Interviewer: The target is a cytosolic fatty-acid binding proteins domain-containing protein from Didymodactylos carnosus.

Target sequence: MASSRDSEVEKLKGTWDYIDGENFDDFMKELVEFNETRADGAEVKGTITFSNGRWVHKAVDKDGKVAMVERYIDEKGQQQVVMTCGKVTAKRWYKRV

Starting antibody Fv, numbered sequentially along each chain: VH: QVQLKQSGAELVRPGASVKLSCKASGYTFNYYYMNWLKKRPGQGLEWIARILPYNGKTYYNENFKDKATLTAEKSSSNVYMQLSSLTSEDSAVYFCAREDGLSWFLLEPGLDVWGTGTTVTVSS VL: DIVMTQSQKFMSTSGGDRVSITCKTSQNVGLRVAWFQQKPGQSPKLLIYSASNRYTGVSDRFTGSGSGTEFIFTISYAQSEDLADYFCHQSTQKPMTFGAGTKLELK

This is the structural model for those sequences.
Amino acid sequence: MASSRDSEVEKLKGTWDYIDGENFDDFMKELVEFNETRADGAEVKGTITFSNGRWVHKAVDKDGKVAMVERYIDEKGQQQVVMTCGKVTAKRWYKRV
Amino acid sequence: QVQLKQSGAELVRPGASVKLSCKASGYTFNYYYMNWLKKRPGQGLEWIARILPYNGKTYYNENFKDKATLTAEKSSSNVYMQLSSLTSEDSAVYFCAREDGLSWFLLEPGLDVWGTGTTVTVSS
Amino acid sequence: DIVMTQSQKFMSTSGGDRVSITCKTSQNVGLRVAWFQQKPGQSPKLLIYSASNRYTGVSDRFTGSGSGTEFIFTISYAQSEDLADYFCHQSTQKPMTFGAGTKLELK
């Protein structure tokens, strides 16, 4: 039995071509530090919500640092991806192929 | 066209070191992790390590931290892996593979583009 | 390390049949499993990521399903170009680990 969360993700699936992005390199810098907060391979806990056309994946490491990825389809039919880790926010957006 | 080109085959002696290269083209080099993986016949792939070329940060499989050293050269879009103190156990095909930084978050592919592979043969 | 187990080393097809390959994990990996195809002398090719998402350009004959500790990869009707080695991969926990593979052969 698929969860409602899994069903709601179907419109975000498919083939998408990258268009452009903002601030992704600074986000990656923060994300590398997030992934390396513990040397022993610590578990990362995540939650996924889907509400008002927005898919949000929140991840929290064992030290409490938060990373979030939000996805939605805008009025032009493009997939917008908004990424936050620490104080850094980045964006990427894609067109459906 | 996204491509990862790897250096040619290596025939080396036990105890020596070798440096393998992986040249990236067709995408924004700094924004993707570059991974190195080992394949021996009859065995599954082993993940060795990854590097983020943007800042040179690395993460190693514990089993390879005394064997492999990864570096990146941003100006040439190259990633290198040096293997040290070679033994017959190191004879394998070595692959580089890129990984989107968002691959941990669902809906992004992970190891989606792979290099051509470099065969290393360690012989006495 | 998370052990990825593909219990069958070999599977046979007569062509046109449905082939399913199971990957079991020693720990809960959520949905972070991928499936790869590798033909002799070639690099691995990503087919399925995040358990069920087809990578760009991959035929809809290939599907994936599962979560947690058991994942299934299916070829809905096998063709001669599908003869290859297939392996699962988890990216939930470092080190990333791979199944030993299942070789699909002509019967």
């Amino acid at each position: 039995m698929a969860s409602s969360r899994d069903s709601e993700v179907e419109k975000l699936k498919g083939t998408w071509d990258y268009i452009d992005g903002e601030n992704f390199d600074d986000f990656m810098k923060e994300l590398v530090e997030f992934n390396e907060t513990r040397a022993d391979g610590a578990e990362v806990k995540g939650t996924i919500t889907f509400s008002n056309g927005r898919w949000v994946h929140k991840a929290v490491d064992k030290d409490g640092k938060v990373a979030m990825v939000e996805r939605y389809i805008d009025e032009k039919g493009q997939q917008q991806v908004v990424m936050t880790c620490g104080k850094v926010t980045a964006k990427r957006w894609y067109k459906r192929v | 066209q996204v491509q990862l080109k790897q250096s040619g085959a290596e025939l080396v002696r036990p105890g020596a070191s070798v440096k393998l290269s992986c040249k990236a083209s067709g995408y924004t080099f700094n924004y993707y992790y570059m991974n190195w993986l080992k394949k021996r016949p009859g065995q599954g792939l082993e993940w060795i390590a990854r590097i983020l070329p943007y800042n040179g940060k690395t993460y190693y499989n514990e089993n390879f931290k005394d064997k492999a050293t990864l570096t990146a050269e941003k100006s040439s879009s190259n990633v290198y892996m040096q293997l040290s103190s070679l033994t017959s156990e190191d004879s394998a095909v070595y692959f580089c593979a890129r990984e989107d930084g968002l691959s941990w978050f669902l809906l992004e592919p992970g190891l989606d583009v792979w290099g051509t592979g470099t065969t290393v043969t360690v012989s006495s | 390390d998370i052990v990825m187990t593909q219990s069958q080393k070999f599977m046979s097809t007569s062509g046109g049949d449905r082939v399913s390959i199971t990957c079991k994990t020693s720990q809960n990996v959520g949905l972070r499993v991928a499936w790869f195809q590798q033909k002799p002398g070639q690099s691995p090719k990503l087919l399925i990521y995040s358990a069920s998402n087809r990578y760009t350009g991959v035929s809809d004959r290939f599907t994936g399903s599962g979560s947690g500790t058991e994942f299934i990869f299916t070829i809905s009707y096998a063709q001669s170009e599908d003869l290859a080695d297939y392996f699962c991969h988890q990216s939930t926990q470092k080190p990333m680990t791979f199944g030993a593979g299942t070789k699909l052969e002509l019967k």

Designer: All structures and binding effects here are predicted by computation, not measured in a laboratory.

Interviewer: The first variant combines heavy Y33I and K57R. The tyrosine rests on target M28 and V32, while the lysine touches V32 and forms a salt bridge with E33. What happens?

Designer: Predicted binding is unchanged, so the starting design remains the reference. Isoleucine keeps only M28, arginine switches its salt bridge to E36, and heavy Y54 picks up M28 and V32, perhaps compensating.

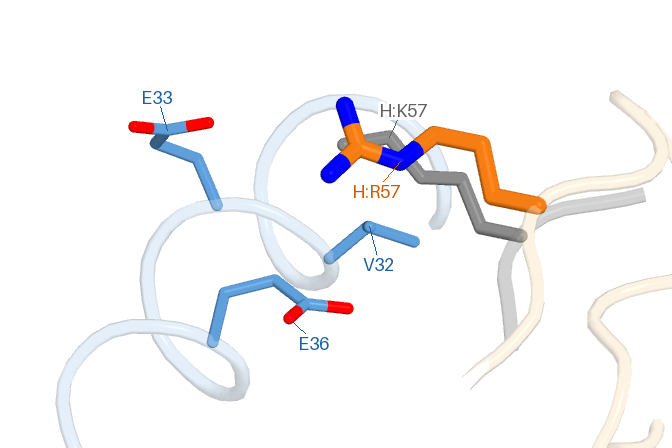
Heavy K57R beside target V32, E33 and E36, with the old side chain gray, the new one orange and target residues blue. Here and below, any dashes link polar atoms that lie close in one sampled model; the description keeps to bonds found in a majority of the models.

Interviewer: What about heavy Y33S with F105I? That CDR-H3 phenylalanine lies against target H57, A59, A67 and V69.

Designer: The pair is expected to hurt. The complex cannot be placed reliably, so its contacts offer no explanation, though losing both aromatic rings may remove too much packing surface.

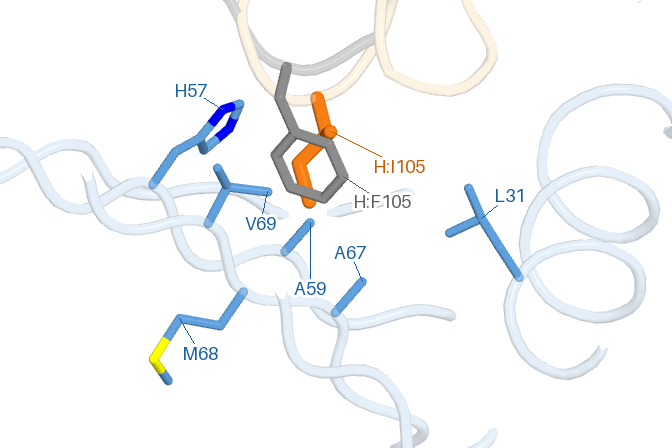
Heavy F105I with target L31, H57, A59, A67, M68 and V69.

Interviewer: Next come heavy Y31H and Y59N. Heavy Y31 contacts target F24 and D25, and Y59 grazes E36, R38 and A39.

Designer: The prediction is level with the reference. Histidine keeps F24 and hydrogen-bonds to D25, while asparagine makes no lasting contact, apparently giving up little.

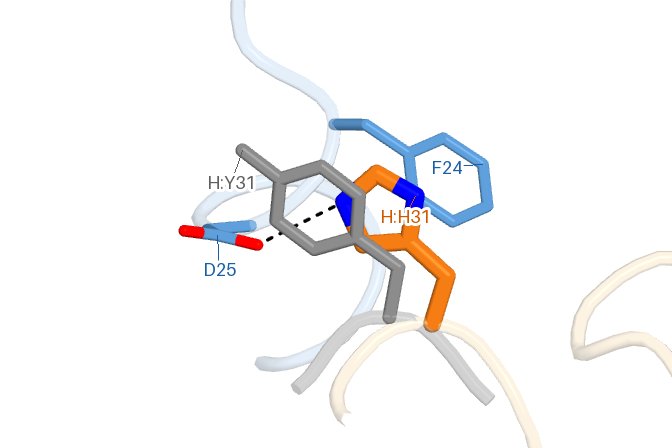
Heavy Y31H with target F24 and D25.

Interviewer: And heavy G101L with W104F? The glycine only brushes target M28 and L31, and the tryptophan sits against V44, H57 and A59.

Designer: This comes out ahead in the prediction and becomes the reference. The pose shifts: leucine packs against M28, its backbone hydrogen-bonds to target N35, and phenylalanine meets R38, V44 and A59. Better packing along the target's helices may outweigh the salt bridges lost by heavy K57 and D100, but neither mutation can be credited alone.

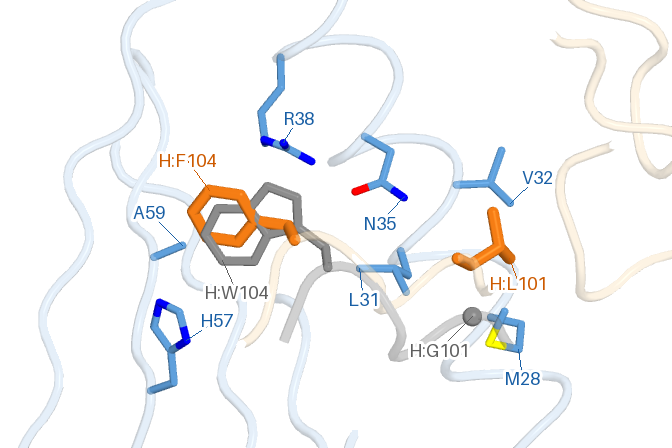
Heavy W104F and G101L with target M28, L31, V32, N35, R38, H57 and A59.

Interviewer: Now heavy L102F and L106K. Heavy L102 touches target F27 and L31, while L106 touches I48, W55 and H57, with a backbone hydrogen bond to H57.

Designer: Predicted binding is sharply reduced. Phenylalanine adds target M83, but lysine keeps only I48 and loses the backbone bond. Putting a charge among largely nonpolar side chains is a plausible cost.

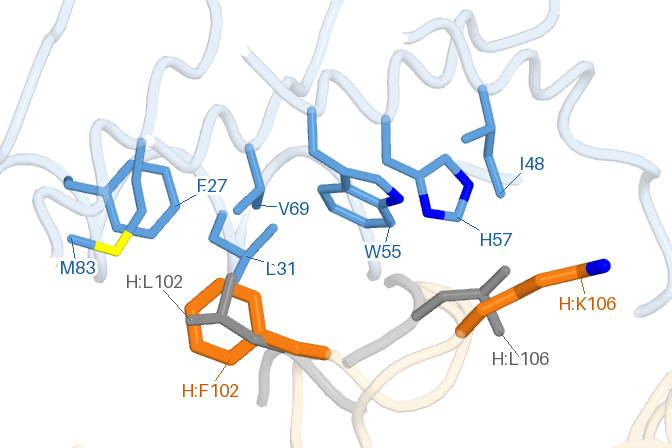
Heavy L102F and L106K with target F27, L31, I48, W55, H57, V69 and M83.

Interviewer: Heavy E108 forms a salt bridge with target R71. What does E108Y do?

Designer: The predicted effect is positive, and this becomes the reference. Tyrosine packs against target V69 and R71. A ring can cover valine and lie along arginine, which seems to be worth more here than pairing charges.

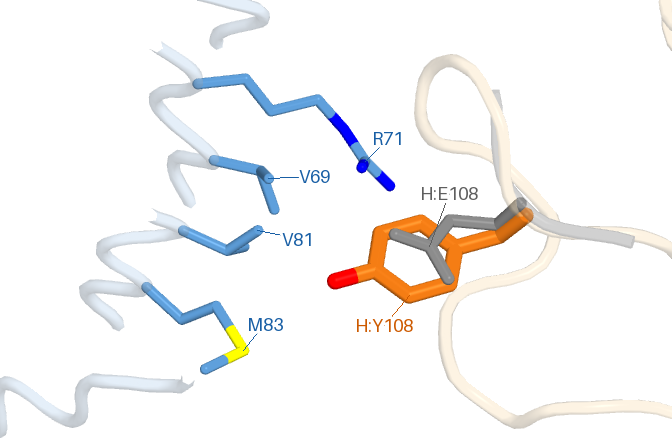
Heavy E108Y with target V69, R71, V81 and M83.

Interviewer: How about heavy N55R with L102M? The asparagine hydrogen-bonds to target E36, and the leucine still touches F27 and L31.

Designer: That variant comes out behind. Arginine forms salt bridges with target E33 and E36, while methionine trades L31 for M28 and M83. Heavy L101 loses its bond to N35, so the new charge pairs may not repay a disturbed loop.

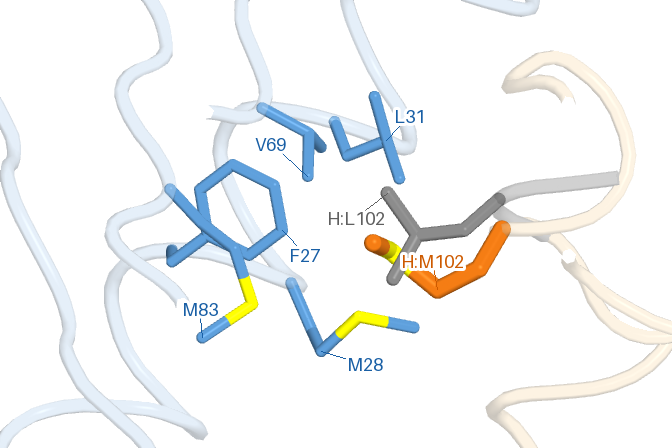
Heavy L102M with target F27, M28, L31, V69 and M83.

Interviewer: Suppose heavy L107Y accompanies the reversion Y108E. The leucine contacts target L12 and R71, and the tyrosine V69 and R71.

Designer: The predicted effect is strongly negative. The new tyrosine touches target W55 instead, and glutamate regains its salt bridge but leaves V69. Losing the ring at heavy 108 probably explains part of the drop.

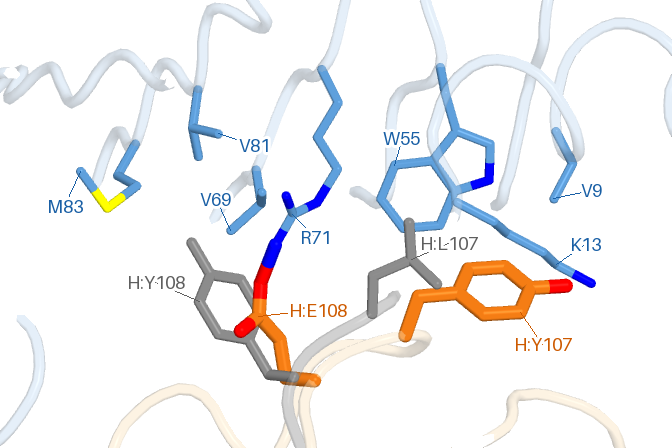
Heavy L107Y and Y108E with target V9, K13, W55, V69, R71, V81 and M83.

Interviewer: Then heavy Y33W with light S52Y? The old residues hydrogen-bond to target N35 and K13, respectively.

Designer: This is expected to hurt considerably. Tryptophan only skims N35, and the new tyrosine leans on K13 without the bond. Heavy L101 also loses its N35 bond, and heavy R50 nears the like-charged target R38. The added bulk may disrupt these polar contacts.

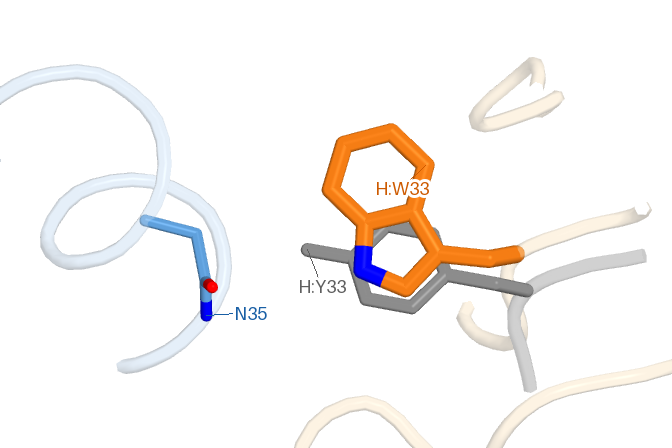
Heavy Y33W with target N35.

Interviewer: Heavy Y31 touches target M28, and heavy L101 touches M28 and V32 while bonding to N35. What about Y31F with L101F?

Designer: Predicted binding is reduced. Heavy F31 moves to target Y18 and F24. Heavy F101 adds L31 but loses the backbone bond to N35, suggesting that extra nonpolar contact does not replace it.

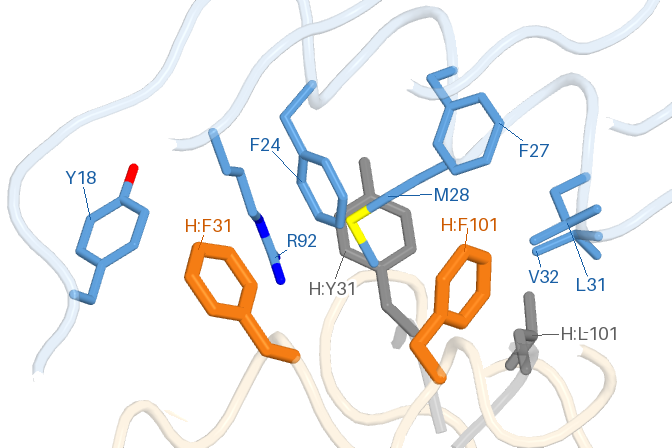
Heavy L101F and Y31F with target Y18, F24, F27, M28, L31, V32 and R92.

Interviewer: Light R32 has no stable contact with the target. Does R32Y matter?

Designer: Predicted binding is essentially unchanged, and the arginine stays. Tyrosine only brushes target H57, probably too lightly to count.

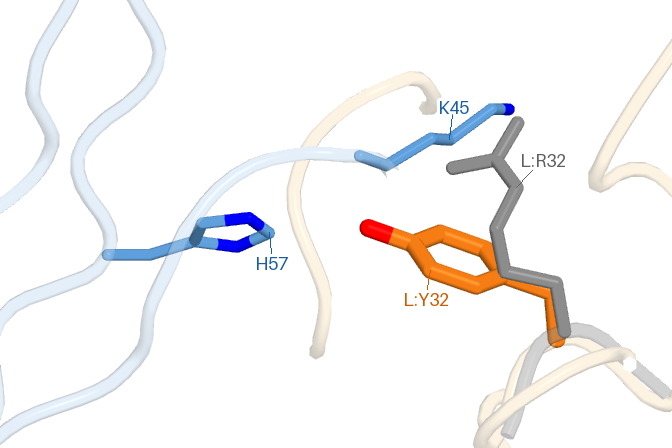
Light R32Y with target K45 and H57.

Interviewer: Consider heavy Y31T with L107Q. The tyrosine rests on target M28, and the leucine on L12 and R71.

Designer: Predicted binding is improved, making this the reference. Threonine keeps M28. Glutamine lies against target W55, V69 and R71 and hydrogen-bonds to the V69 backbone, while its own backbone bonds to R71. This polar anchoring on the strands is a likely reason, although threonine may contribute.

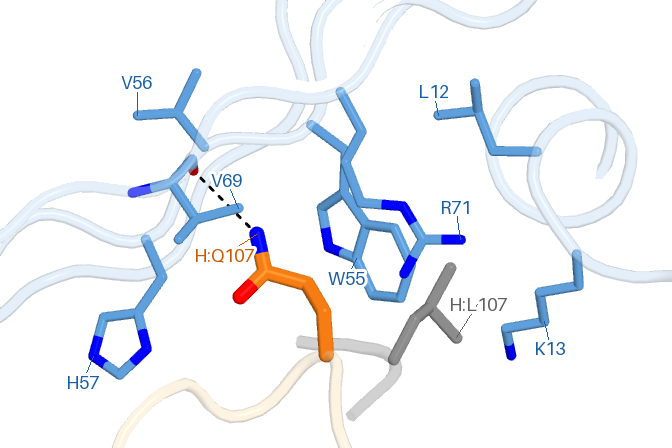
Heavy L107Q with target L12, K13, W55, V56, H57, V69 and R71.

Interviewer: And heavy E99G, where the glutamate makes no persistent target contact?

Designer: The predicted effect is neutral, so the glutamate stays. Glycine makes no such contact either, consistent with a position outside the interface.

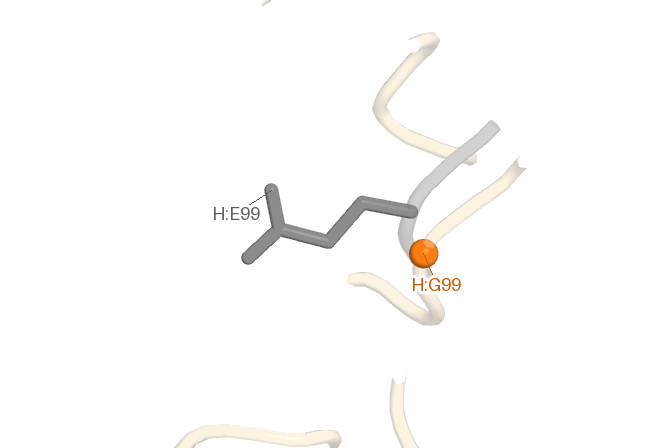
Heavy E99G, with no target residue near enough to draw.

Interviewer: What of heavy F104Y with F105W? Heavy F104 contacts target F34, R38, V44 and A59, and F105 contacts L31, H57, A67, M68 and V69.

Designer: They come out far behind in the prediction. The pose shifts, and tyrosine touches just R38 and H57. Tryptophan packs broadly and makes a backbone bond to H57, but heavy L106 loses its own bond there and its I48 contact. The larger side chains may push the loop out of place.

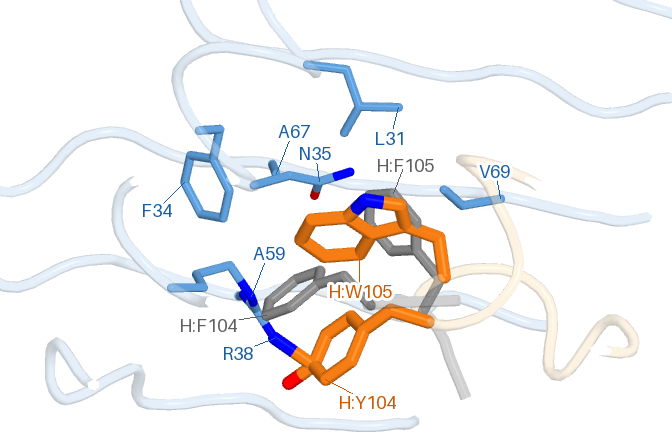
Heavy F105W and F104Y with target L31, F34, N35, R38, A59, A67 and V69.

Interviewer: Take heavy L106F with Y108L. The leucine touches target I48 and H57, with that backbone bond, and the tyrosine covers V69.

Designer: Predicted binding is greatly reduced. No dependable pose emerges, so the cause is uncertain. Crowding at heavy 106 and the missing ring at 108 are both possibilities.

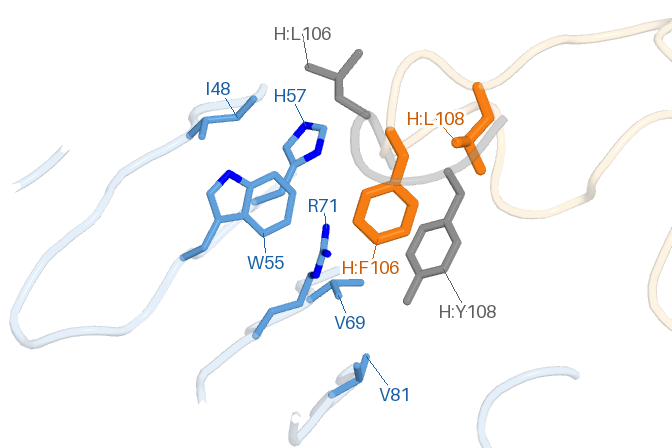
Heavy L106F and Y108L with target I48, W55, H57, V69, R71 and V81.

Interviewer: Heavy Y59 now touches target A39 and hydrogen-bonds to its backbone. What does Y59M do?

Designer: It makes little predicted difference, and the reference stands. Methionine keeps the packing without the bond, which therefore seems dispensable.

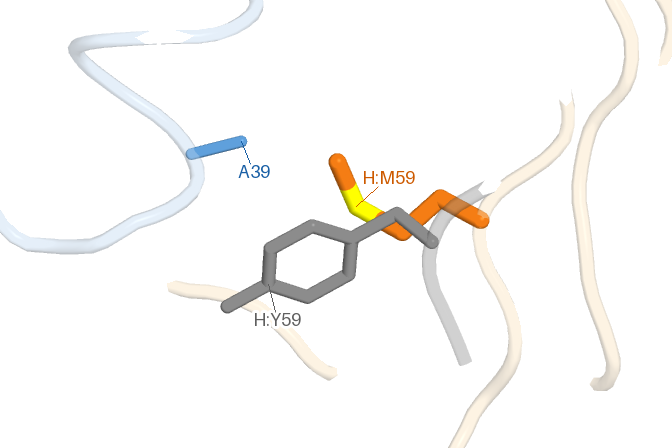
Heavy Y59M with target A39.

Interviewer: And heavy Y108Q alone, replacing the ring on target V69?

Designer: That is expected to hurt badly. Glutamine finds no stable contact, the pose shifts, and heavy F104 loses target F34 and A59. The tyrosine appears to help seat the whole loop.

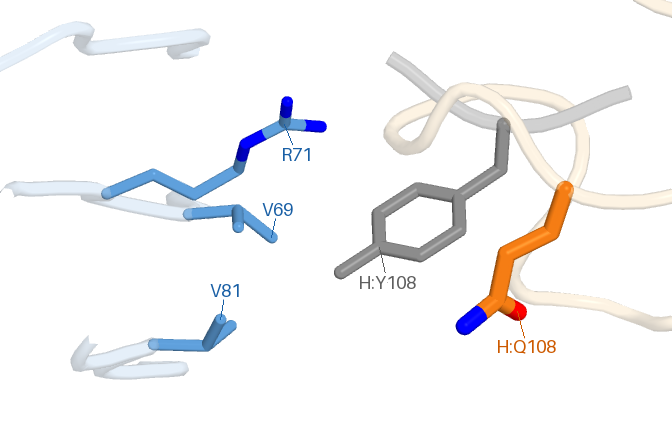
Heavy Y108Q with target V69, R71 and V81.

Interviewer: What about heavy T28A with light R32Y? The threonine has no regular target contact, and the arginine now grazes target H57.

Designer: The predicted effect is positive, and both mutations are kept. Alanine stays clear of the target and tyrosine only grazes H57, while heavy F104 gains H57 and F105 loses L31. These contacts don't explain the improvement, and light R32Y alone was neutral in an earlier reference.

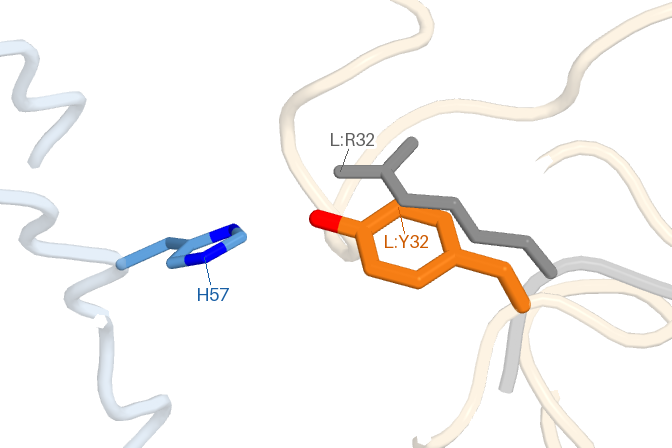
Light R32Y with target H57.

Interviewer: Which design is best overall?

Designer: This last one, far ahead of the start in predicted binding and with a confidently modelled interface. It carries heavy T28A, Y31T, G101L, W104F, L107Q and E108Y, plus light R32Y.

Final sequences: VH: QVQLKQSGAELVRPGASVKLSCKASGYAFNTYYMNWLKKRPGQGLEWIARILPYNGKTYYNENFKDKATLTAEKSSSNVYMQLSSLTSEDSAVYFCAREDLLSFFLQYPGLDVWGTGTTVTVSS VL: DIVMTQSQKFMSTSGGDRVSITCKTSQNVGLYVAWFQQKPGQSPKLLIYSASNRYTGVSDRFTGSGSGTEFIFTISYAQSEDLADYFCHQSTQKPMTFGAGTKLELK

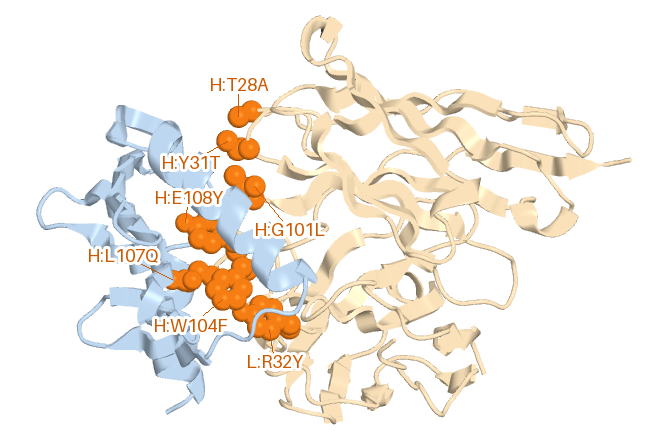
The final complex, with the target pale blue, the binder pale orange and side chains that differ from the start as orange spheres.

Interviewer: What does this target want from a binder?

Designer: The predictions favor an interface carried by heavy CDR-H3. Leucines at heavy 101 and 102 cover target F27, M28, L31 and V32 on the helices, while heavy Y33 and the L101 backbone hydrogen-bond to target N35. Phenylalanines at heavy 104 and 105 span from target F34 and R38 to the strands around H57, A59 and V69.

On those strands, the favored residues are leucine at heavy 106 against target I48 and H57, glutamine at 107 bonding to the target backbone, and tyrosine at 108 over V69 and R71. That tyrosine has the clearest support, since it beats both glutamate and glutamine in single mutations.

The predictions argue against giving up that ring, even for a salt bridge. More tentatively, because the mutations come in pairs, they disfavor a charge at heavy 106, extra bulk at heavy 33 or 101, and enlarging heavy 104 and 105 together.